# Designing a minibinder against a STAS/SEC14 domain protein

The target was a STAS/SEC14 domain-containing protein from Cytophagales.

Target sequence: MIQFQNEFVTAELTNDSTAILLTWKGFIPSASYRDALDKSLEIAKKHKIKNWVSDIRLMKVLGIKDQEWAGTEWVTKAVSSGCYRKQGVIMSEDVFGQASAKNILISVQNQQIEIQNFTKLEEAKKWLS

Starting minibinder: MPNFFLFTPAILEAPDGRRYDVHAITQRRGILALEMEREDYEELKRSGPVSVTVTTEDGIRLEAEIVDFFADDESRFAEVRVLRRLN

Structure prediction before any mutation:
Amino acid sequence: MIQFQNEFVTAELTNDSTAILLTWKGFIPSASYRDALDKSLEIAKKHKIKNWVSDIRLMKVLGIKDQEWAGTEWVTKAVSSGCYRKQGVIMSEDVFGQASAKNILISVQNQQIEIQNFTKLEEAKKWLS
Amino acid sequence: MPNFFLFTPAILEAPDGRRYDVHAITQRRGILALEMEREDYEELKRSGPVSVTVTTEDGIRLEAEIVDFFADDESRFAEVRVLRRLN
């Protein structure tokens, strides 16, 4: 069920309402990116959700400052609220191998969060179940 | 939610010999986005080269072609298609 949508992102609950799915498209302006993540956290709080999927296959690159903000400030808020424990990231096969090593390192360094990359949405859904 | 693309510091060299400090981000196979400072971005966009050389800090030299520019208030990117590795 779609919770919000704009030209950059669709945020929806998965079929069993156990996860929030963010589908990103194009170049996301910094303000829109941060707003979407903050809105999605409010939705996760409302529905008591802690499992996330982000589909970035159609997304252009995200700027360095936004990645720093998301990985520090947003993650801190999301973990503190109990609404961010597992995240699947759906990415193209082109970049999959490079990104997987980084996600393993982040998971080891943060015992509260598991992040795993996939090339197919159904694999991520199975991993979250 | 962080995007986990690998960042590599790099130098973008235009055909006129000007060099720009960038951060290269793999967007998809054969496509890099090169994040730049605002002044450098505006200069590169205004001067209009198509062909560039990208040299990563680990010494990989790439011949590339600028295919787009995209930016907002916080970030500026030249998008390049990698044509070949030079070394």

All structures and effects on binding described here were predicted computationally, not measured.

## The binder's strands

The first candidate was H23F/E79W. Binder H23 lay against target I64, and E79 formed a salt bridge with target K60. Predicted affinity was much lower. F23 still touched I64 and W79 reached target F27 and V61, but the K60 bridge was gone, as was one between binder R29 and target D94. The added aromatic surface apparently did not make up for the disruption. The starting design remained the parent sequence, the best so far and the basis for the next candidate.

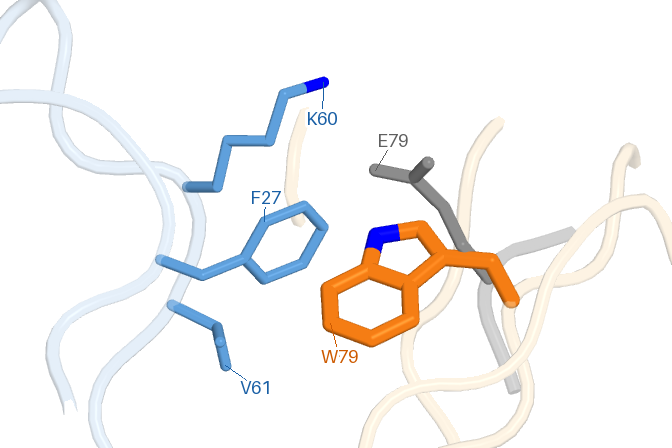
E79W beside target F27, K60 and V61, with the old side chain in gray, the new one in orange and target residues in blue. Dashes in these pictures mark polar contacts in a single prediction; the text goes by what most predictions agree on, which may be fewer bonds.

T26S/E35L changed a threonine resting on target V95 and a glutamate that touched target I64 and hydrogen-bonded to its backbone. This candidate had lower predicted affinity. Serine, lacking threonine's methyl group, only grazed V95 and target Q98, while leucine kept the I64 contact but could not form the hydrogen bond. Either loss could have contributed.

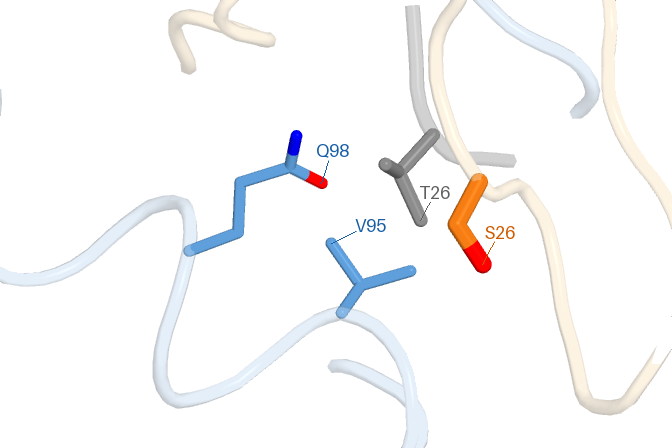
T26S with target V95 and Q98.

## The N-terminal loop and the edge facing target F27

In N3I/D72V, the asparagine had touched target Q67, while the aspartate had lain against target F27 and P29 and hydrogen-bonded to the backbone of target S30. Predicted affinity fell. The binder shifted, with I3 meeting target Y84 and V72 retaining only F27. Valine's side chain cannot accept a hydrogen bond, so the shift may reflect a lost anchor.

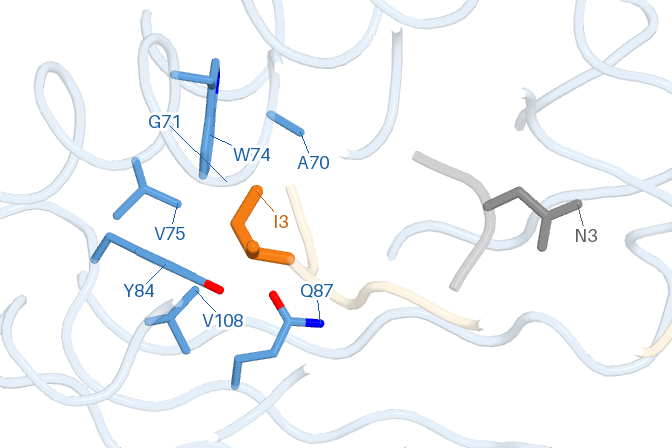
N3I near target W74, V75 and Y84, with the old binder laid onto the new pose.

Next came F7M/Q27Y. Binder F7 contacted target I64, and Q27 lay on target K60 with a hydrogen bond to the backbone of target V61. Predicted affinity was essentially unchanged, and the parent sequence was kept. M7 held on to I64, and Y27 covered K60 and V61 without the hydrogen bond, perhaps trading a polar interaction for comparable packing.

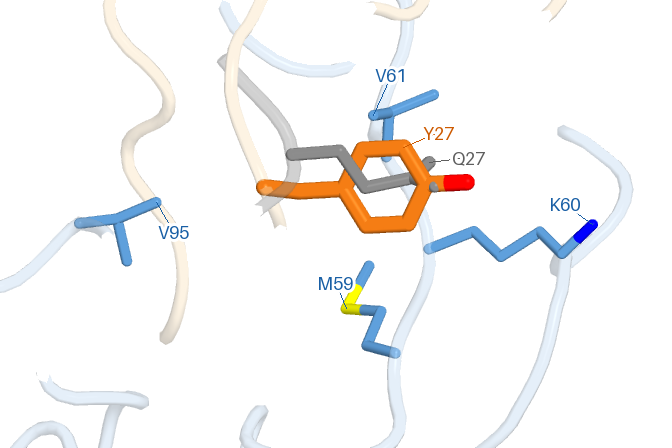
Q27Y with target M59, K60, V61 and V95.

N3E/F70P altered the asparagine beside target Q67 and a phenylalanine spanning target F27, K60 and V61. The result was lower predicted affinity. E3 found a salt bridge with target K102, but P70 reached only F27. Proline offers less surface and lacks the backbone NH used in strand pairing, which may have outweighed the new bridge.

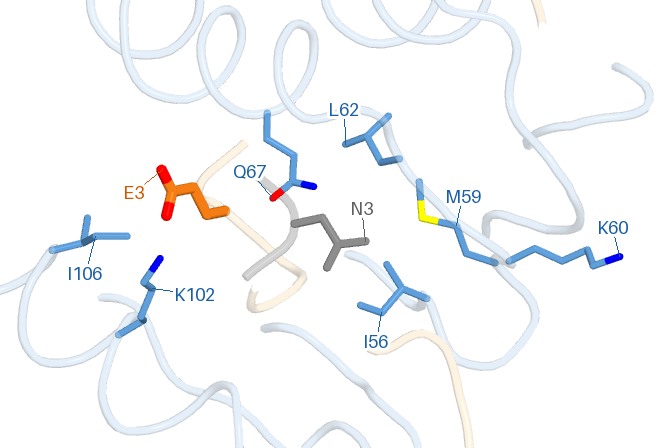
N3E among target residues including Q67, K102 and I106.

D72L/S75D replaced the aspartate bonded to target S30 and a serine that only brushed target G63. Predicted affinity was lower than the parent's. L72 lay along target F27, I28 and P29, while D75 remained marginal. The binder moved, and its I25 and A33 lost target V61. Hydrophobic contact seemed a poor replacement for the aspartate's hydrogen bond.

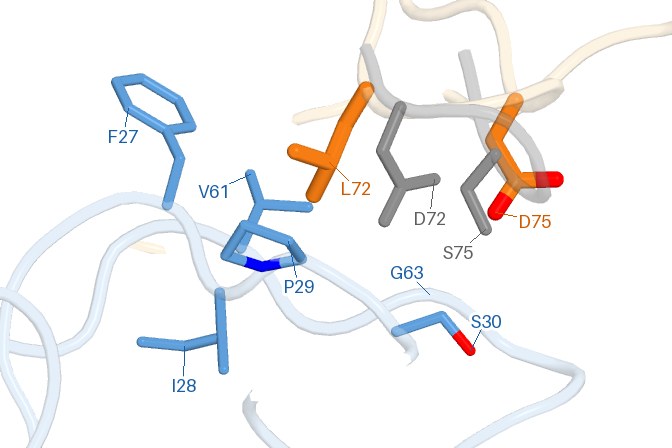
D72L and S75D with target F27, I28, P29, S30, V61 and G63.

F70T/A71V changed the ring covering target F27, K60 and V61, along with an alanine at the fringe of F27. Predicted affinity dropped sharply. No reliable binding arrangement emerged, so there were no contacts to interpret. Removing the ring is a plausible cause, though a bulkier residue at 71 could also have mattered.

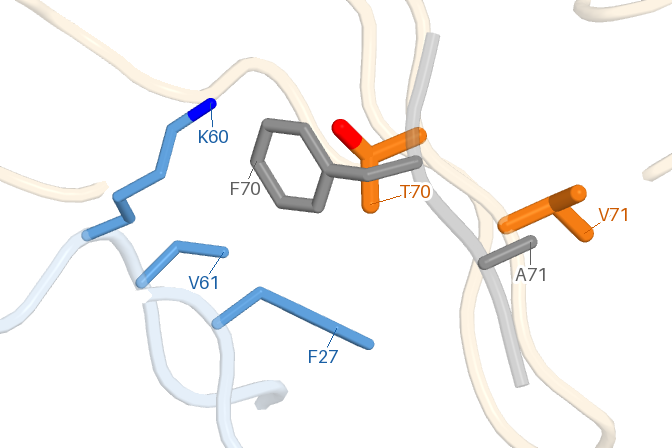
F70T and A71V with target F27, K60 and V61.

D72I was a single substitution of the aspartate touching target F27, P29 and S30. It lowered predicted affinity. I72 kept only F27, and as the binder shifted, its F77 left F27 and its E79 lost the bridge to target K60. With no second substitution involved, this supported the inference that D72 helps position the binder through its bond to S30.

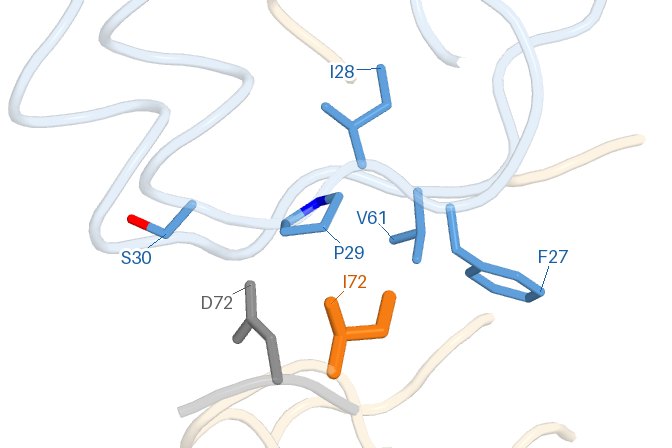
D72I with target F27, I28, P29, S30 and V61.

## The loops at either side of the interface

F4T/F7A replaced two N-terminal phenylalanines. F4 only skimmed target Q67, V89, A99 and N103, while F7 lay on target I64. Predicted affinity was higher, and this candidate became the parent sequence. T4 stayed loosely engaged and A7 still reached I64, while binder M1 gained target I56 and F5 gained target K60. Less bulk may have let the loop settle better, although neither substitution was tested alone.

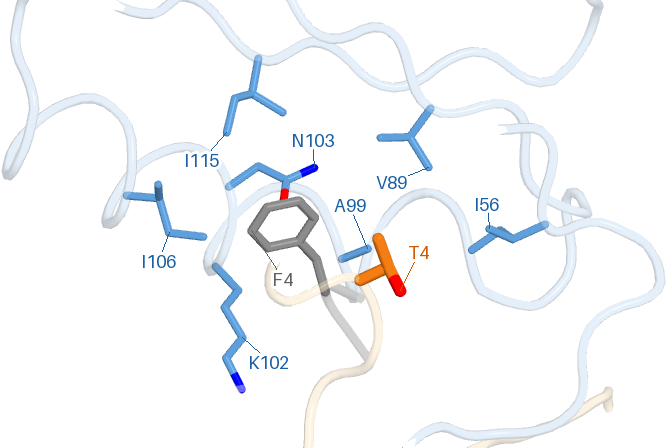
F4T among target residues including I56, V89, A99 and N103.

L6K put a charge in place of a leucine making glancing contact with target Q98 and K102. Predicted affinity hardly moved, so L6 stayed. The lysine found no stable partner, suggesting that this side chain contributed little in that parent.

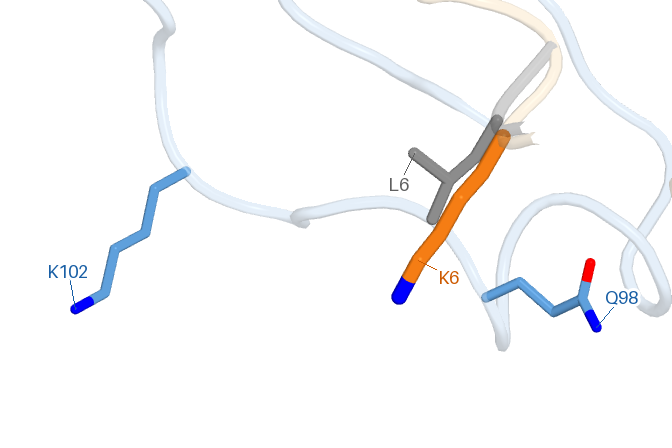
L6K with target Q98 and K102.

In A7R/E74D, the alanine had touched target I64 and the glutamate target S30. This pair gave lower predicted affinity, despite several new polar contacts. R7 kept I64 and hydrogen-bonded to target Q67 and the backbone of target L62, and D74 formed a salt bridge with target K65. However, binder F5 lost Q67, H23 lost I64, and D72 sat near the like-charged target D66. The new bonds may have come at the expense of the surrounding fit.

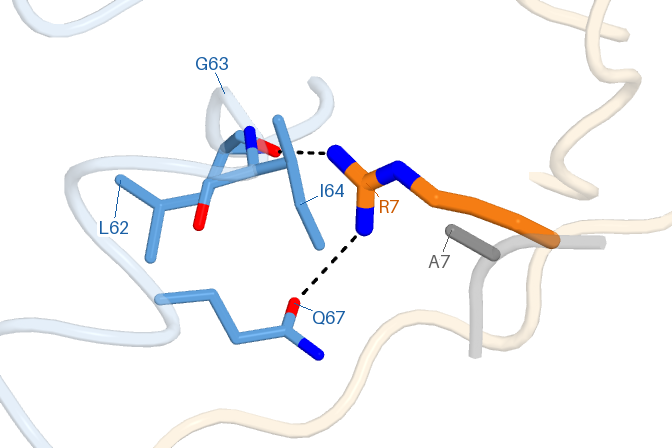
A7R with target L62, G63, I64 and Q67.

R29N/E74W changed an arginine whose backbone hydrogen-bonded to target D94, together with the glutamate against target S30. Predicted affinity was far lower. N29 preserved the backbone bond and W74 still met S30. Binder F5 lost target K60, but the contacts did not explain so large a drop.

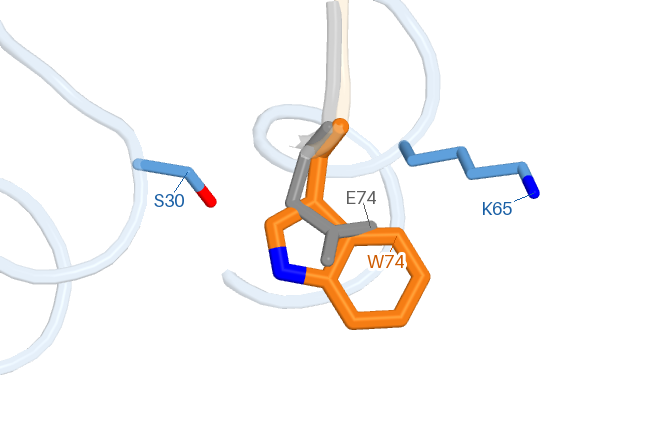
E74W with target S30 and K65.

N3D/F5N paired a peripheral position with a deeply engaged one. N3 only grazed the target, whereas F5 nestled among target I56, M59, K60, V61, L62 and Q67, with a backbone hydrogen bond to Q67. A large fall in predicted affinity followed. D3 touched Q67, but N5 made only faint contacts, and binder M1 lost its hold on target Y33 and I56. A small polar amide was probably a poor match for this largely hydrophobic site, though N3D may have shared the cost.

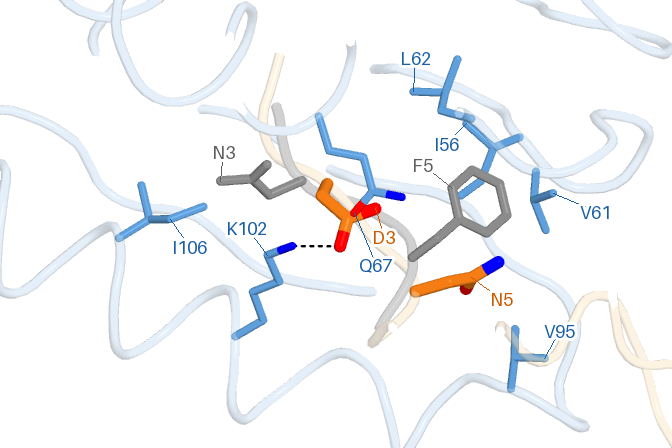
F5N and N3D among target residues including I56, V61, L62 and Q67.

## Around target S30, K60 and V61

H23F/E79P replaced the histidine on target I64 and the glutamate paired with target K60. Predicted affinity was much lower, and the binder could not be placed with confidence. Proline may have disturbed its strand, but H23F, also present in the first candidate, was another suspect.

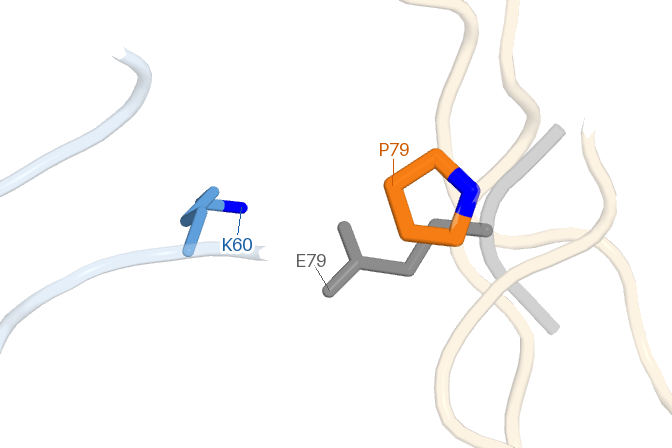
E79P near target K60, with the variant laid onto the earlier design's pose.

T4F/E74V restored phenylalanine where threonine had lightly touched target I56, Q67, V89 and A99, and replaced the glutamate on target S30. Predicted affinity rose, making this the new parent sequence. F4 only brushed target Q67 and N103, while V74 contacted both S30 and target K65, and binder M1 exchanged target I56 for L37. A compact nonpolar group may suit the hydrocarbon stem of K65, but the gain could not be assigned to either substitution. Threonine at 4 was evidently not required.

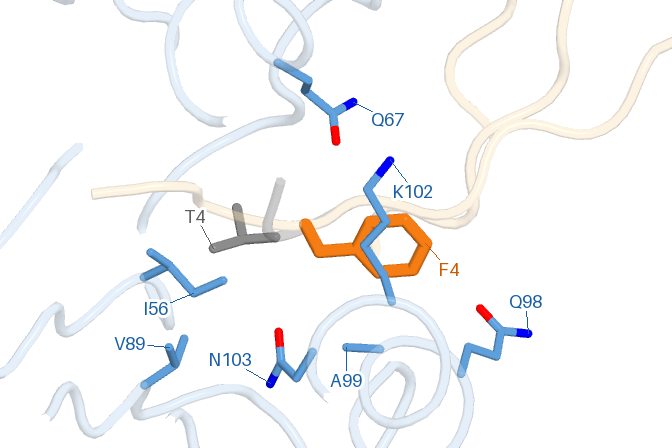
T4F among target residues including I56, Q67, V89 and N103.

A71Y/D72H enlarged the alanine at the margin of target F27 and replaced the aspartate that touched F27 and P29, bonded to S30 and lay near D66, all on the target. Predicted affinity fell steeply. Y71 had no lasting target contact, and H72 hydrogen-bonded to the backbone of target I28 instead of S30. Binder A7 also lost target I64, and Q27 lost target K60. A relocated anchor or extra bulk at 71 could have unsettled the fit.

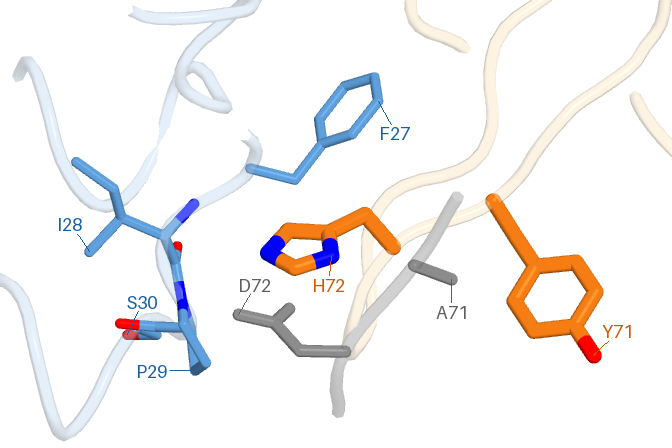
D72H and A71Y with target F27, I28, P29 and S30.

A33Y/E79R changed an alanine on target V61 and reversed the charge of the glutamate bridging to target K60. Predicted affinity stayed about level, and the parent sequence was retained. R79 now faced a like charge, but Y33 covered both K60 and V61, and binder Q27 gained hydrogen bonds to the backbones of target I56 and M59. Either these gains compensated or the salt bridge mattered little, so its loss alone seemed unlikely to explain the earlier steep drops.

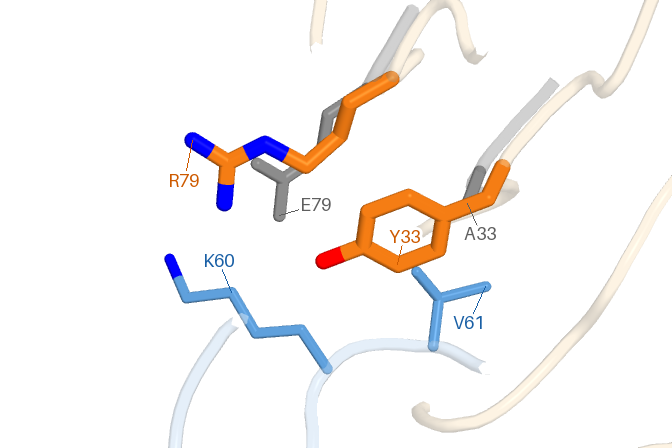
A33Y and E79R with target K60 and V61.

A71G removed the methyl group from the alanine that skimmed target F27. Predicted affinity was higher, and the substitution was kept. G71 remained at the fringe of F27, while neighboring D72 lost contact with target P29 and was no longer close to target D66. Glycine's flexibility may have let the aspartate escape that repulsion while keeping its bond to target S30.

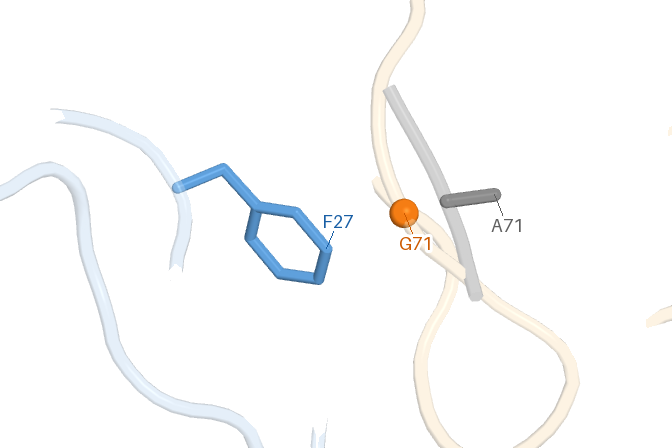
A71G with target F27.

## What this target wants

The best design carried F7A/A71G/E74V relative to the start, with much higher predicted affinity and a confidently modelled interface.

Final sequence: MPNFFLATPAILEAPDGRRYDVHAITQRRGILALEMEREDYEELKRSGPVSVTVTTEDGIRLEAEIVDFFGDDVSRFAEVRVLRRLN

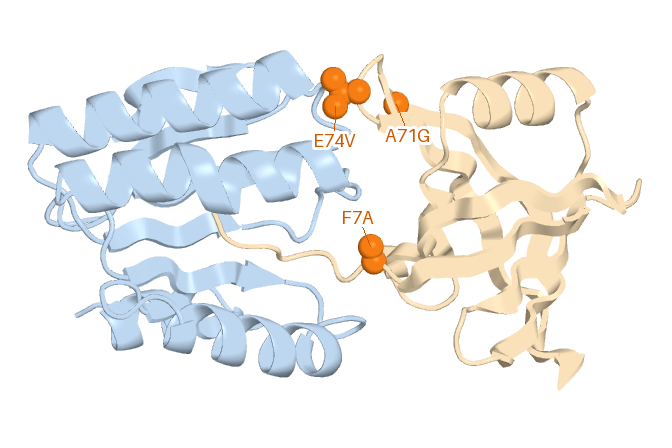
The final complex, with the target in pale blue, the binder in pale orange and side chains that differ from the start as orange spheres.

The predictions favor hydrophobic coverage of the target surface around F27, I56 and V61. Binder F5, F70 and F77 supplied aromatic rings there, supported by I25 and A33. Candidates that replaced F5 or F70 had lower predicted affinity, though always with a second substitution, and F77 was never varied.

Around those rings, the predictions favor aspartate at binder position 72, bonded to the backbone of target S30, with glycine beside it at 71. Alanine at 7 was enough to reach target I64, and valine at 74 fitted against target S30 and K65, although each arrived as part of a pair. The best design also retained H23 and E35 at target I64, T26 on target V95, and the backbone bond from R29 to target D94. Binder positions 6, 27 and 33 appeared more tolerant, and the bridge from E79 to target K60 could be given up alongside A33Y.

The predictions argue against hydrophobic replacements for D72 and, less directly, against bulk at 71, phenylalanine at 23 and proline in the contacting strands. New salt bridges were no guarantee of higher predicted affinity when existing packing was lost along the way.